The surface covered by this nanobody lies on the tRNA-binding domain of the phenylalanine–tRNA ligase beta subunit from Synechococcus elongatus. Its strands and loops offer hydrophobic side chains and exposed backbone, interspersed with lysines, arginines and a few acidic residues. Every structure and outcome described here was computed, and none was measured.

Target sequence: RTWAAGVVVGRVLEREQHPNADRLSVCQVEIGQAEPVTIVCGASNVRADIWVAVATLGSYLPCIDLKLKPTKLRGVRSEGMICSLSELGLTKESEGIHIFPEDAGLQAGQPVG

Starting nanobody: EVQLVESGGGLVQPGGSLRLSCAASGFSFSRYGMYWVRQAPGKGLEWVSEISPDGSSTKYPQSVRGRFTISRDNAKNTLYLQMNSLRPEDTAVYYCAKGYYVNDVFTLDDDLDVRGQGTLVTVSS

Backbone model:
């Protein structure tokens, strides 16, 4: 199967409660493109002002058998996925999304790994 | 291949009851949240119920709360909807749908990419 290196560092700029789903957040995420993208996230630890790993549109995540495409989730269009380490296949289990250290010198849009 | 087959619909009088079933195959049923949705004539899709993968959490909109009960039997790969105190407004085609994965949470994909053909429920005197 073709594996794609479509996972980049992102910066979560804003996080809001999803208007139609109590367990979901609607996030604005800088990923090195001209404008931030909207990503619906189900992790309980997502918040504004964090560095995260973002699977971008067109990526395939084999551990969860998910091809990333624009998807409307309960009325909000999502344009990627904020990932945990287990969703990336780096661990067998994880608690929530992976958050990079603030002092790691990261830049939105740089490849992860 | 993922398949969802709904059954149990029919004609019932107001105040009556029906139990819908959804037979699932082609995926690991017990690992996914599941949904019932319905479409009344001339209307859009309406979420009716959701259930967690292990069956421990259920949710309902106010329109059906207290009247409908979602359940699942993971040993039989079957999803159920018990509908009581039916009203004419409940008339619709009912579909079961496989949940969409988002970070250990399942939600409803608005396109319902994975759903059955539906079963018709008609509530009329």
């Amino acid at each position: 199967r073709t594996w794609a290196a479509g996972v980049v560092v992102g910066r979560v700029l804003e996080r809001e409660q999803h208007p139609n789903a109590d367990r979901l957040s609607v996030c604005q995420v800088e990923i090195g493109q001209a404008e931030p993208v909207t990503i619906v996230c189900g992790a309980s630890n997502v918040r504004a002002d964090i560095w995260v790993a973002v699977a971008t549109l067109g990526s395939y995540l084999p551990c969860i058998d998910l091809k990333l495409k624009p998807t409307k989730l309960r009325g909000v269009r999502s344009e990627g996925m904020i990932c945990s380490l287990s969703e990336l296949g780096l661990t067998k289990e994880s608690e929530g999304i992976h958050i990079f250290p603030e002092d790691a010198g990261l830049q939105a849009g740089q490849p992860v790994g | 291949e993922v398949q969802l087959v709904e059954s149990g619909g029919g004609l019932v009088q107001p105040g009556g009851s029906l139990r819908l079933s959804c037979a699932a195959s082609g995926f690991s049923f017990s690992r996914y949240g599941m949904y019932w949705v319905r479409q009344a004539p001339g209307k859009g899709l309406e979420w009716v119920s959701e259930i967690s993968p292990d069956g421990s959490s259920t949710k309902y909109p106010q329109s059906v709360r207290g009247r409908f009960t979602i359940s699942r039997d993971n040993a039989k790969n079957t999803l159920y909807l018990q509908m009581n105190s039916l009203r004419p407004e409940d008339t619709a085609v009912y579909y079961c749908a496989k949940g969409y994965y988002v970070n250990d949470v399942f939600t409803l994909d608005d396109d319902l990419d994975v759903r059955g053909q539906g079963t018709l429920v008609t509530v009329s005197s």

Residues are numbered sequentially along each chain, not by an antibody scheme. At the outset, nearly all contact came from the binder's CDR3 loop, between Tyr100 and Asp113. Each variant was built on and compared with the reference, meaning the best design so far.

The first variant combined F29I and D109S. In the binder, Phe29 of CDR1 had no stable contact, while Asp109 rested against the target's Thr71. Predicted binding was essentially unchanged, and neither swap was kept. Ile29 found no partner either, and Ser109 only grazed the target's Thr71, Lys72 and Leu73, suggesting that the aspartate's packing had contributed little.

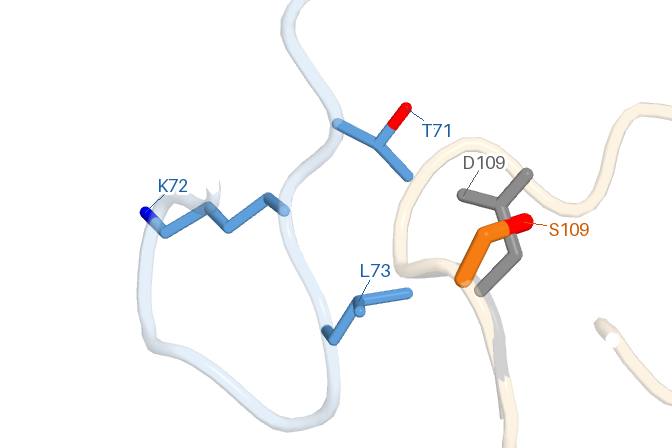
D109S beside target Thr71, Lys72 and Leu73, with the old side chain gray, the new one orange and target residues blue. Only one of the repeated predictions is pictured each time, with dashes for its possible hydrogen bonds; some don't hold up in repeat predictions, and the text doesn't count them.

N103H was paired with L108W. The binder's Asn103 hydrogen-bonded to the target's Glu87 and to the backbone of Gly42 and Ile82, while Leu108 met target Arg74 through packing and a backbone hydrogen bond. Predicted affinity was far lower. No reliable bound arrangement emerged, so crowding by either larger ring was only a possible explanation.

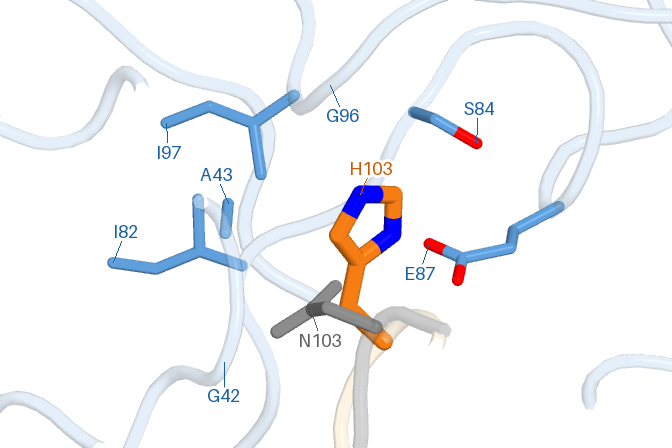
N103H near target Gly42, Ala43, Ile82 and Glu87.

N103M replaced the same asparagine, this time alongside D110Y. The binder's Asp110 lay against target Lys72 and Arg74 and hydrogen-bonded to the backbone of both, as well as that of Gly75. The pair was predicted to impair binding severely. The complex could not be modelled with confidence; two compact polar side chains had gone, and either loss might have been responsible.

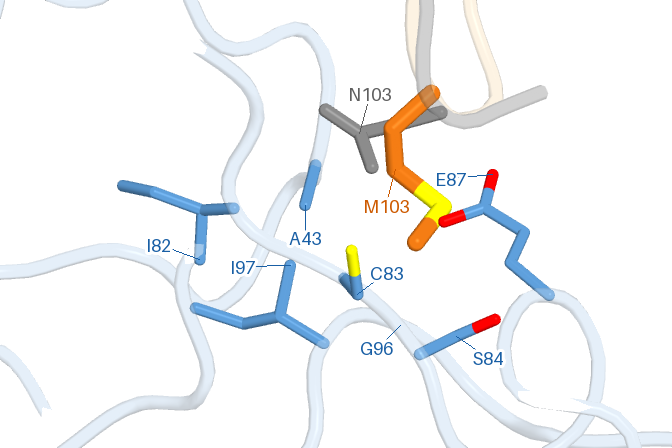
N103M near target Ala43, Ile82 and Glu87.

Y100N removed a binder ring that sat on the target's Leu66, Thr71 and Leu73. Predicted binding was reduced. The binder's placement became uncertain, but a short amide would plausibly cover this largely nonpolar patch less well than tyrosine.

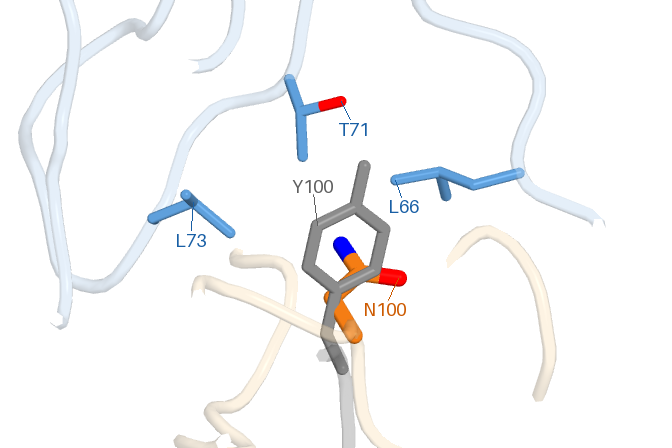
Y100N with target Leu66, Thr71 and Leu73.

N103A, made alone, removed the amide from the residue that bonded to target Gly42, Ile82 and Glu87. It was predicted to be strongly deleterious, and no dependable complex was obtained. Since alanine is too small to crowd its neighbours, the likely cause was the loss of the asparagine's hydrogen bonds and close fit.

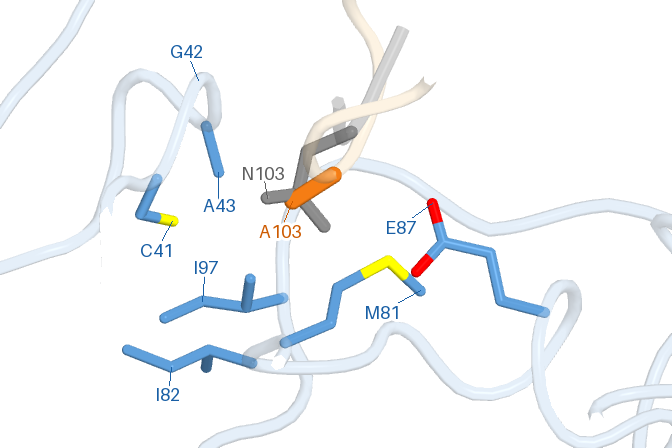
N103A among target Gly42, Ala43, Ile82 and Glu87.

D104G changed a binder aspartate that lay close to the target's Glu87. The swap was predicted to improve binding, and this variant became the reference. Gly104 made only glancing contact with Glu87. The gain probably came from relieving repulsion between two negative charges, although glycine's backbone freedom may also have helped.

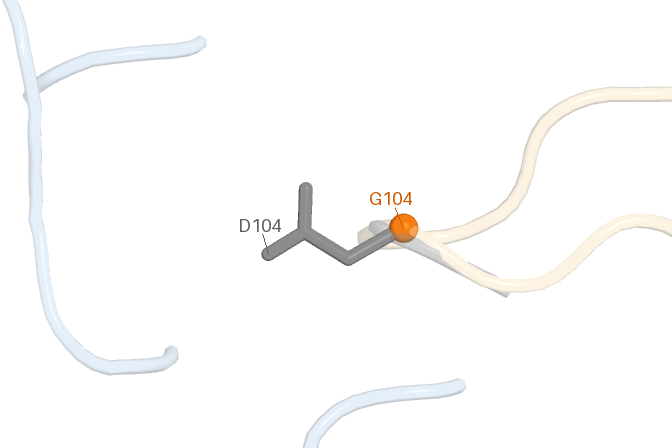
D104G, with no target residue near enough to be drawn.

Y100W enlarged the ring resting on target Leu66, Thr71 and Leu73. Predicted affinity was lower, so tyrosine stayed in the reference. Trp100 kept those partners and also reached target Lys69, which left the decline unexplained by the contacts.

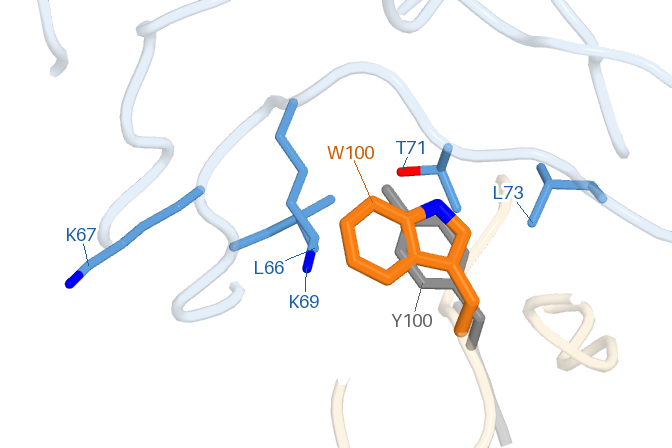
Y100W with target Leu66, Lys69, Thr71 and Leu73.

R31F and T107I came together. The binder's Arg31, in CDR1, had no lasting contact, and its Thr107 touched target Leu24 and Leu73. The combination was predicted to boost binding, and both swaps were carried forward. Phe31 settled on the target's Ile64, Ile107 lay against its Arg74, and binder Tyr32 gained a hydrogen bond to the Ile64 backbone. Some CDR3 contacts disappeared, including Leu108's backbone bond to Arg74. New nonpolar packing may have outweighed those losses, but neither swap could be credited alone.

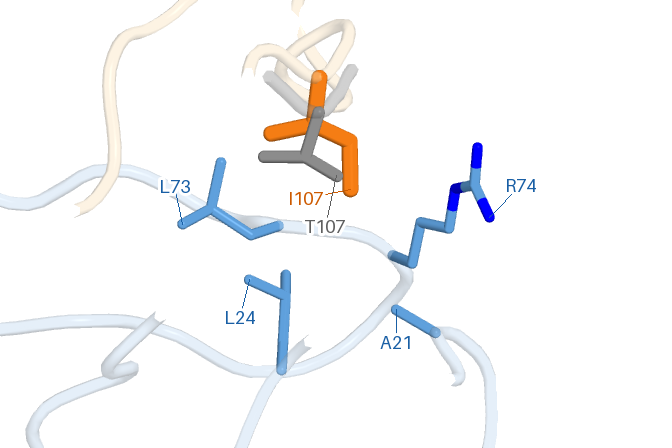
T107I near target Leu24, Leu73 and Arg74.

S28T was combined with D110S. Binder Ser28 just brushed target Asp65, whereas Asp110 ran along the target from Lys72 to Gly75. Predicted binding was greatly reduced. Thr28 gained hydrogen bonds and packing with Asp65, and Ser110 preserved the bonds to the target backbone but lost its packing on Lys72, Leu73 and Arg74. This hinted that the aspartate's size, or its charge between two basic residues, mattered beyond hydrogen bonding.

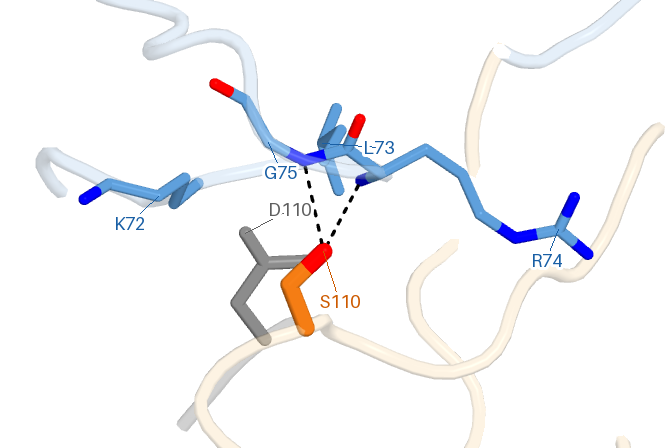
D110S beside target Lys72, Leu73, Arg74 and Gly75.

Y32I and V102I altered both contacting loops. The binder's Tyr32 hydrogen-bonded to the backbone of target Ile64 and Asp65, and its Val102 nestled against Leu24, Val40 and Cys41. Together the swaps were predicted to diminish binding. Ile102 added contact with target Leu73, but Ile32 no longer engaged the target and neighbouring Phe31 came off Ile64. A loosened CDR1 was a plausible cause, though the extra bulk at 102 could not be cleared.

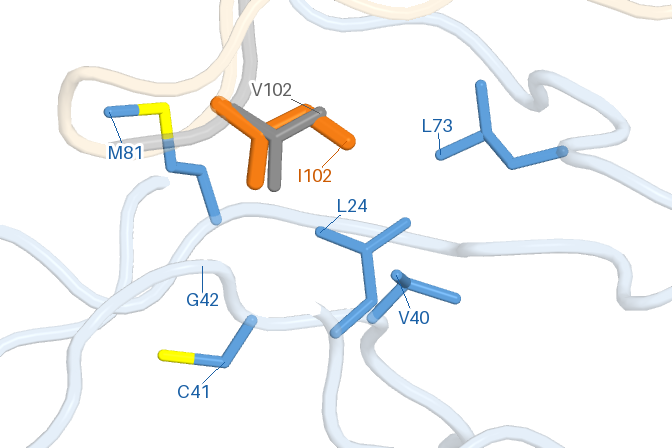
V102I among target Leu24, Val40, Cys41 and Leu73.

D110V put a branched hydrocarbon in place of the aspartate lying along target Lys72 to Gly75. Predicted affinity was much lower. Val110 held no persistent contact, and new bonds from binder Ser28 to target Asp65 did not compensate. Even the backbone-to-backbone bond with Lys72 vanished, suggesting that the aspartate side chain had held this part of CDR3 in place.

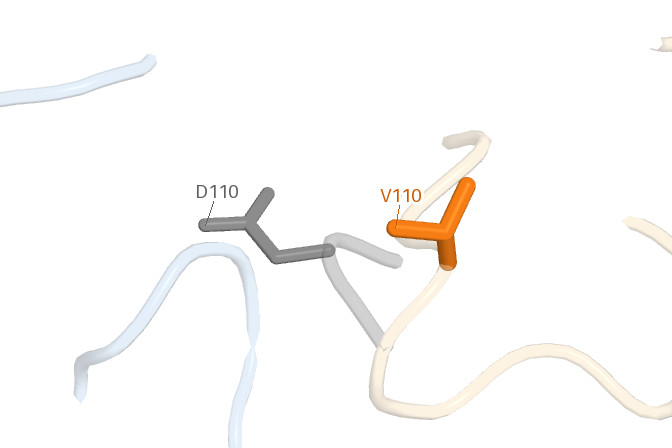
D110V, with the old binder laid onto the new pose and no target residue close enough to draw.

Y100W was then made together with Y101R. Binder Tyr100 covered target Leu66, Thr71 and Leu73, while Tyr101 touched Ile64, Met81 and Glu87 and hydrogen-bonded to that glutamate. The pair was predicted to be beneficial and entered the reference. Trp100 again added Lys69, Arg101 kept only Ile64, and binder Ser28 gained hydrogen bonds to target Asp65. Arginine may have suited the nearby acidic residues, although it formed no salt bridge. Because tryptophan alone had been unfavorable earlier, its value apparently depended on Arg101 or on the intervening swaps at 31 and 107.

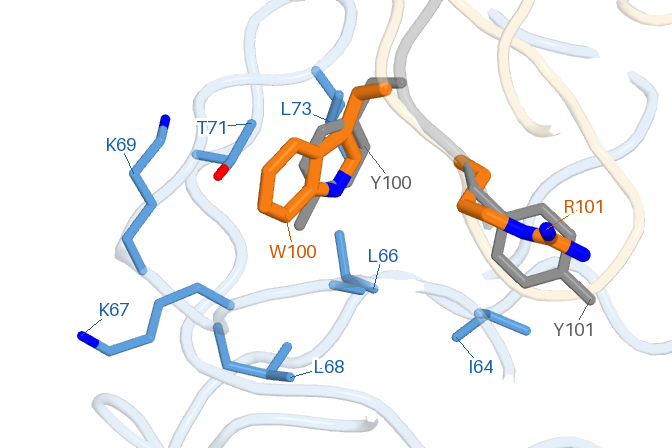
Y100W and Y101R with target Ile64, Leu66, Lys69, Thr71 and Leu73.

F31K accompanied the reversal W100Y. The binder's Phe31 lay on target Ile64 and Asp65, and its Trp100 spanned Leu66, Lys69, Thr71 and Leu73. This variant was predicted to impair binding greatly. Lys31 scarcely reached target Cys63, and Tyr100 retained only Thr71 and Leu73. Binder Tyr32 and Asp113 also lost their packing on Leu66 and Lys69, respectively, so the larger ring may have been supporting its neighbours.

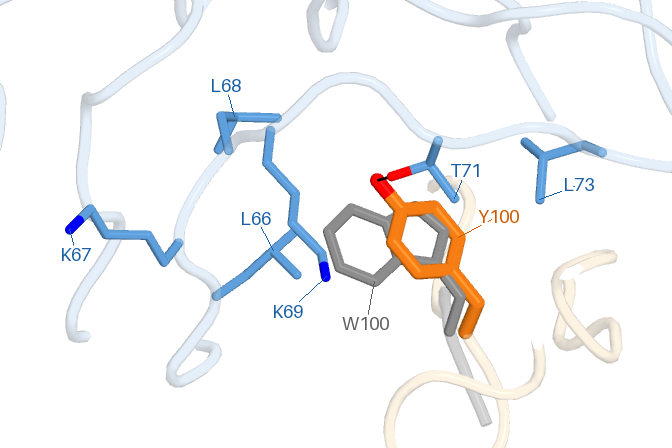
W100Y near target Leu66, Lys69, Thr71 and Leu73.

V105D was joined by D109L. Binder Val105 pressed against target Arg23, Leu24 and Gly42, while Asp109 only skimmed Thr71 to Leu73. Predicted binding was sharply reduced, with no trustworthy model of the complex. Despite the nearby arginine, burying a carboxylate against Leu24 could have been costly, though the effect of Leu109 was not separated.

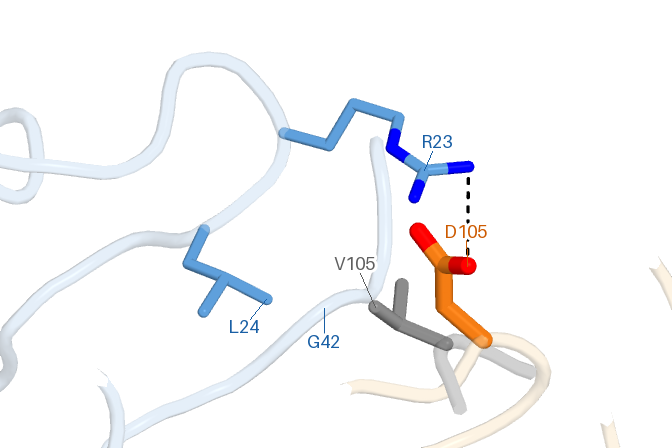
V105D with target Arg23, Leu24 and Gly42.

Another variant coupled W100Y with D109S, changing the ring over target Leu66, Lys69, Thr71 and Leu73 and the lightly engaged aspartate. It was predicted to be highly deleterious. Tyr100 hydrogen-bonded to Lys69 but packed only against Thr71, and Ser109 remained marginal. Binder Tyr32 and Asp113 again lost packing, consistent with a need for tryptophan in this background.

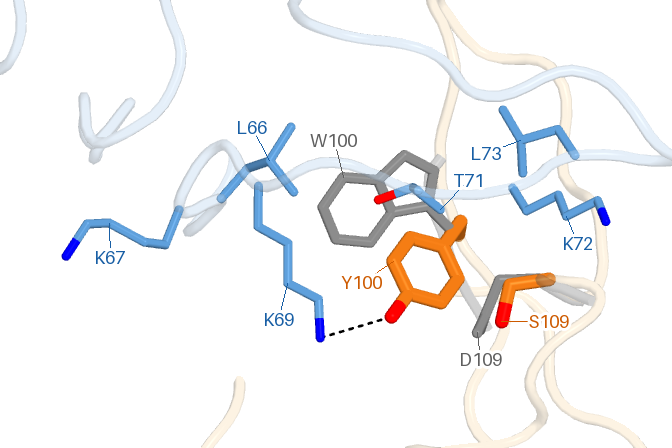
W100Y and D109S near target Leu66, Lys69, Thr71, Lys72 and Leu73.

F27K was also tried with D109S. Binder Phe27 made only faint contact with target Asp65, as did Asp109 with Thr71 to Leu73. Predicted affinity was far lower. Lys27 had no stable partner, binder Ser28 lost its backbone hydrogen bond with Asp65, and Tyr32 came away from target Leu66. Phe27 may have braced CDR1 from within. D109S had seemed harmless in the starting design, but a contribution here could not be excluded.

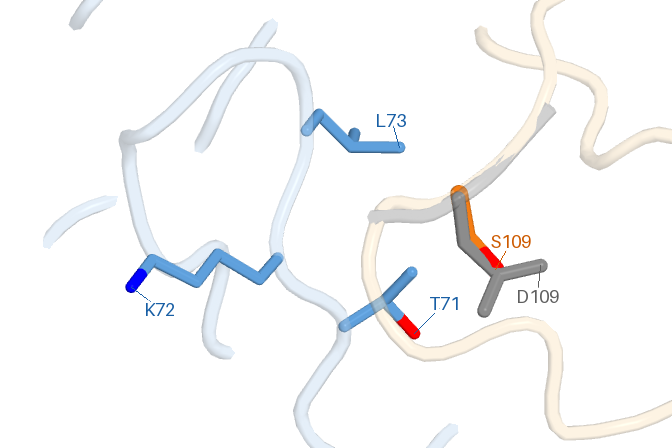
D109S alongside target Thr71, Lys72 and Leu73.

F31K by itself replaced the ring lying on target Ile64 and Asp65. The swap was predicted to be about neutral, and the reference kept phenylalanine. Lys31 still packed against Ile64, probably through its hydrocarbon stem, and hydrogen-bonded to the backbone of target Cys63. This pointed to W100Y as the main liability when the two swaps had been combined.

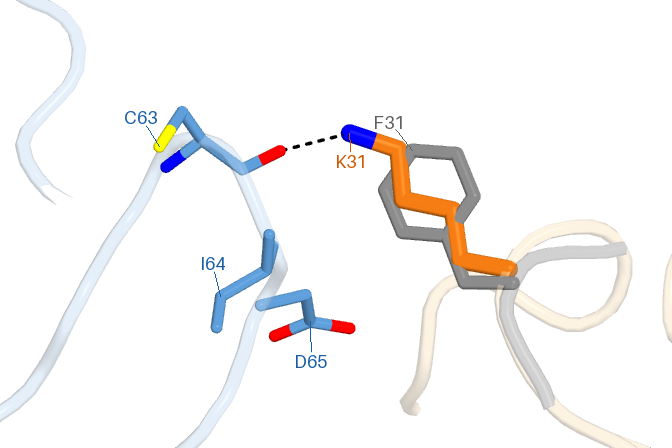
F31K with target Cys63, Ile64 and Asp65.

N103S was paired with D113R. Binder Asn103 bonded to target Gly42, Ile82 and Glu87, and Asp113 formed a salt bridge with target Lys69. The swaps were predicted to diminish binding. Ser103 touched Cys41 and kept only the Ile82 hydrogen bond, while Arg113 traded the salt bridge for a bond to the backbone of target Pro70. A new salt bridge from binder Arg101 to Glu87 did not make up the difference. Serine seemed a partial substitute for asparagine, but its cost could not be separated from that of the charge reversal.

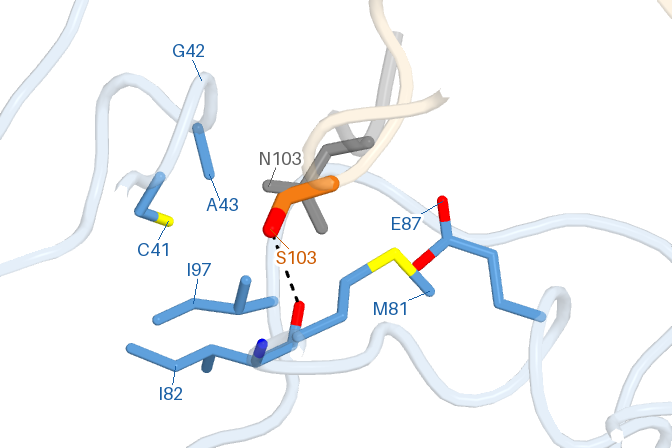
N103S among target Cys41, Gly42, Ile82 and Glu87.

The best design overall carried R31F, Y100W, Y101R, D104G and T107I, and its predicted binding was greatly improved over the start, with a confidently modelled interface.

Final nanobody: EVQLVESGGGLVQPGGSLRLSCAASGFSFSFYGMYWVRQAPGKGLEWVSEISPDGSSTKYPQSVRGRFTISRDNAKNTLYLQMNSLRPEDTAVYYCAKGWRVNGVFILDDDLDVRGQGTLVTVSS

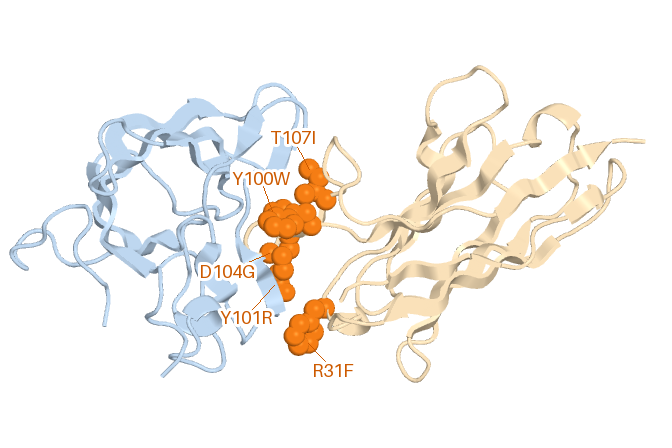
The whole final complex, with the target pale blue, the binder pale orange and side chains that differ from the start as orange spheres.

The predictions favored a binder whose CDR3 gripped exposed target backbone through two polar anchors: Asn103 at Gly42 and Ile82, with a further bond to Glu87, and Asp110 along Lys72 to Gly75. Every variant that replaced either fared worse. Position 100 called for an aromatic ring over target Leu66, Thr71 and Leu73, with tyrosine preferred early and tryptophan once Arg101 and the other retained swaps were present. At 104, near target Glu87, glycine was favored over an acid.

Paired swaps gave less certain support for valines at binder positions 102 and 105 against target Leu24, Ile107 against Arg74, and Asp113 opposite Lys69. In CDR1 they favored keeping Phe27 and Tyr32, while position 31 accepted either phenylalanine or lysine against target Ile64. The predictions argued against negative charge beside Glu87 and probably against Leu24, against positive charge facing Lys69, and against assuming that a residue with little target contact was free to change.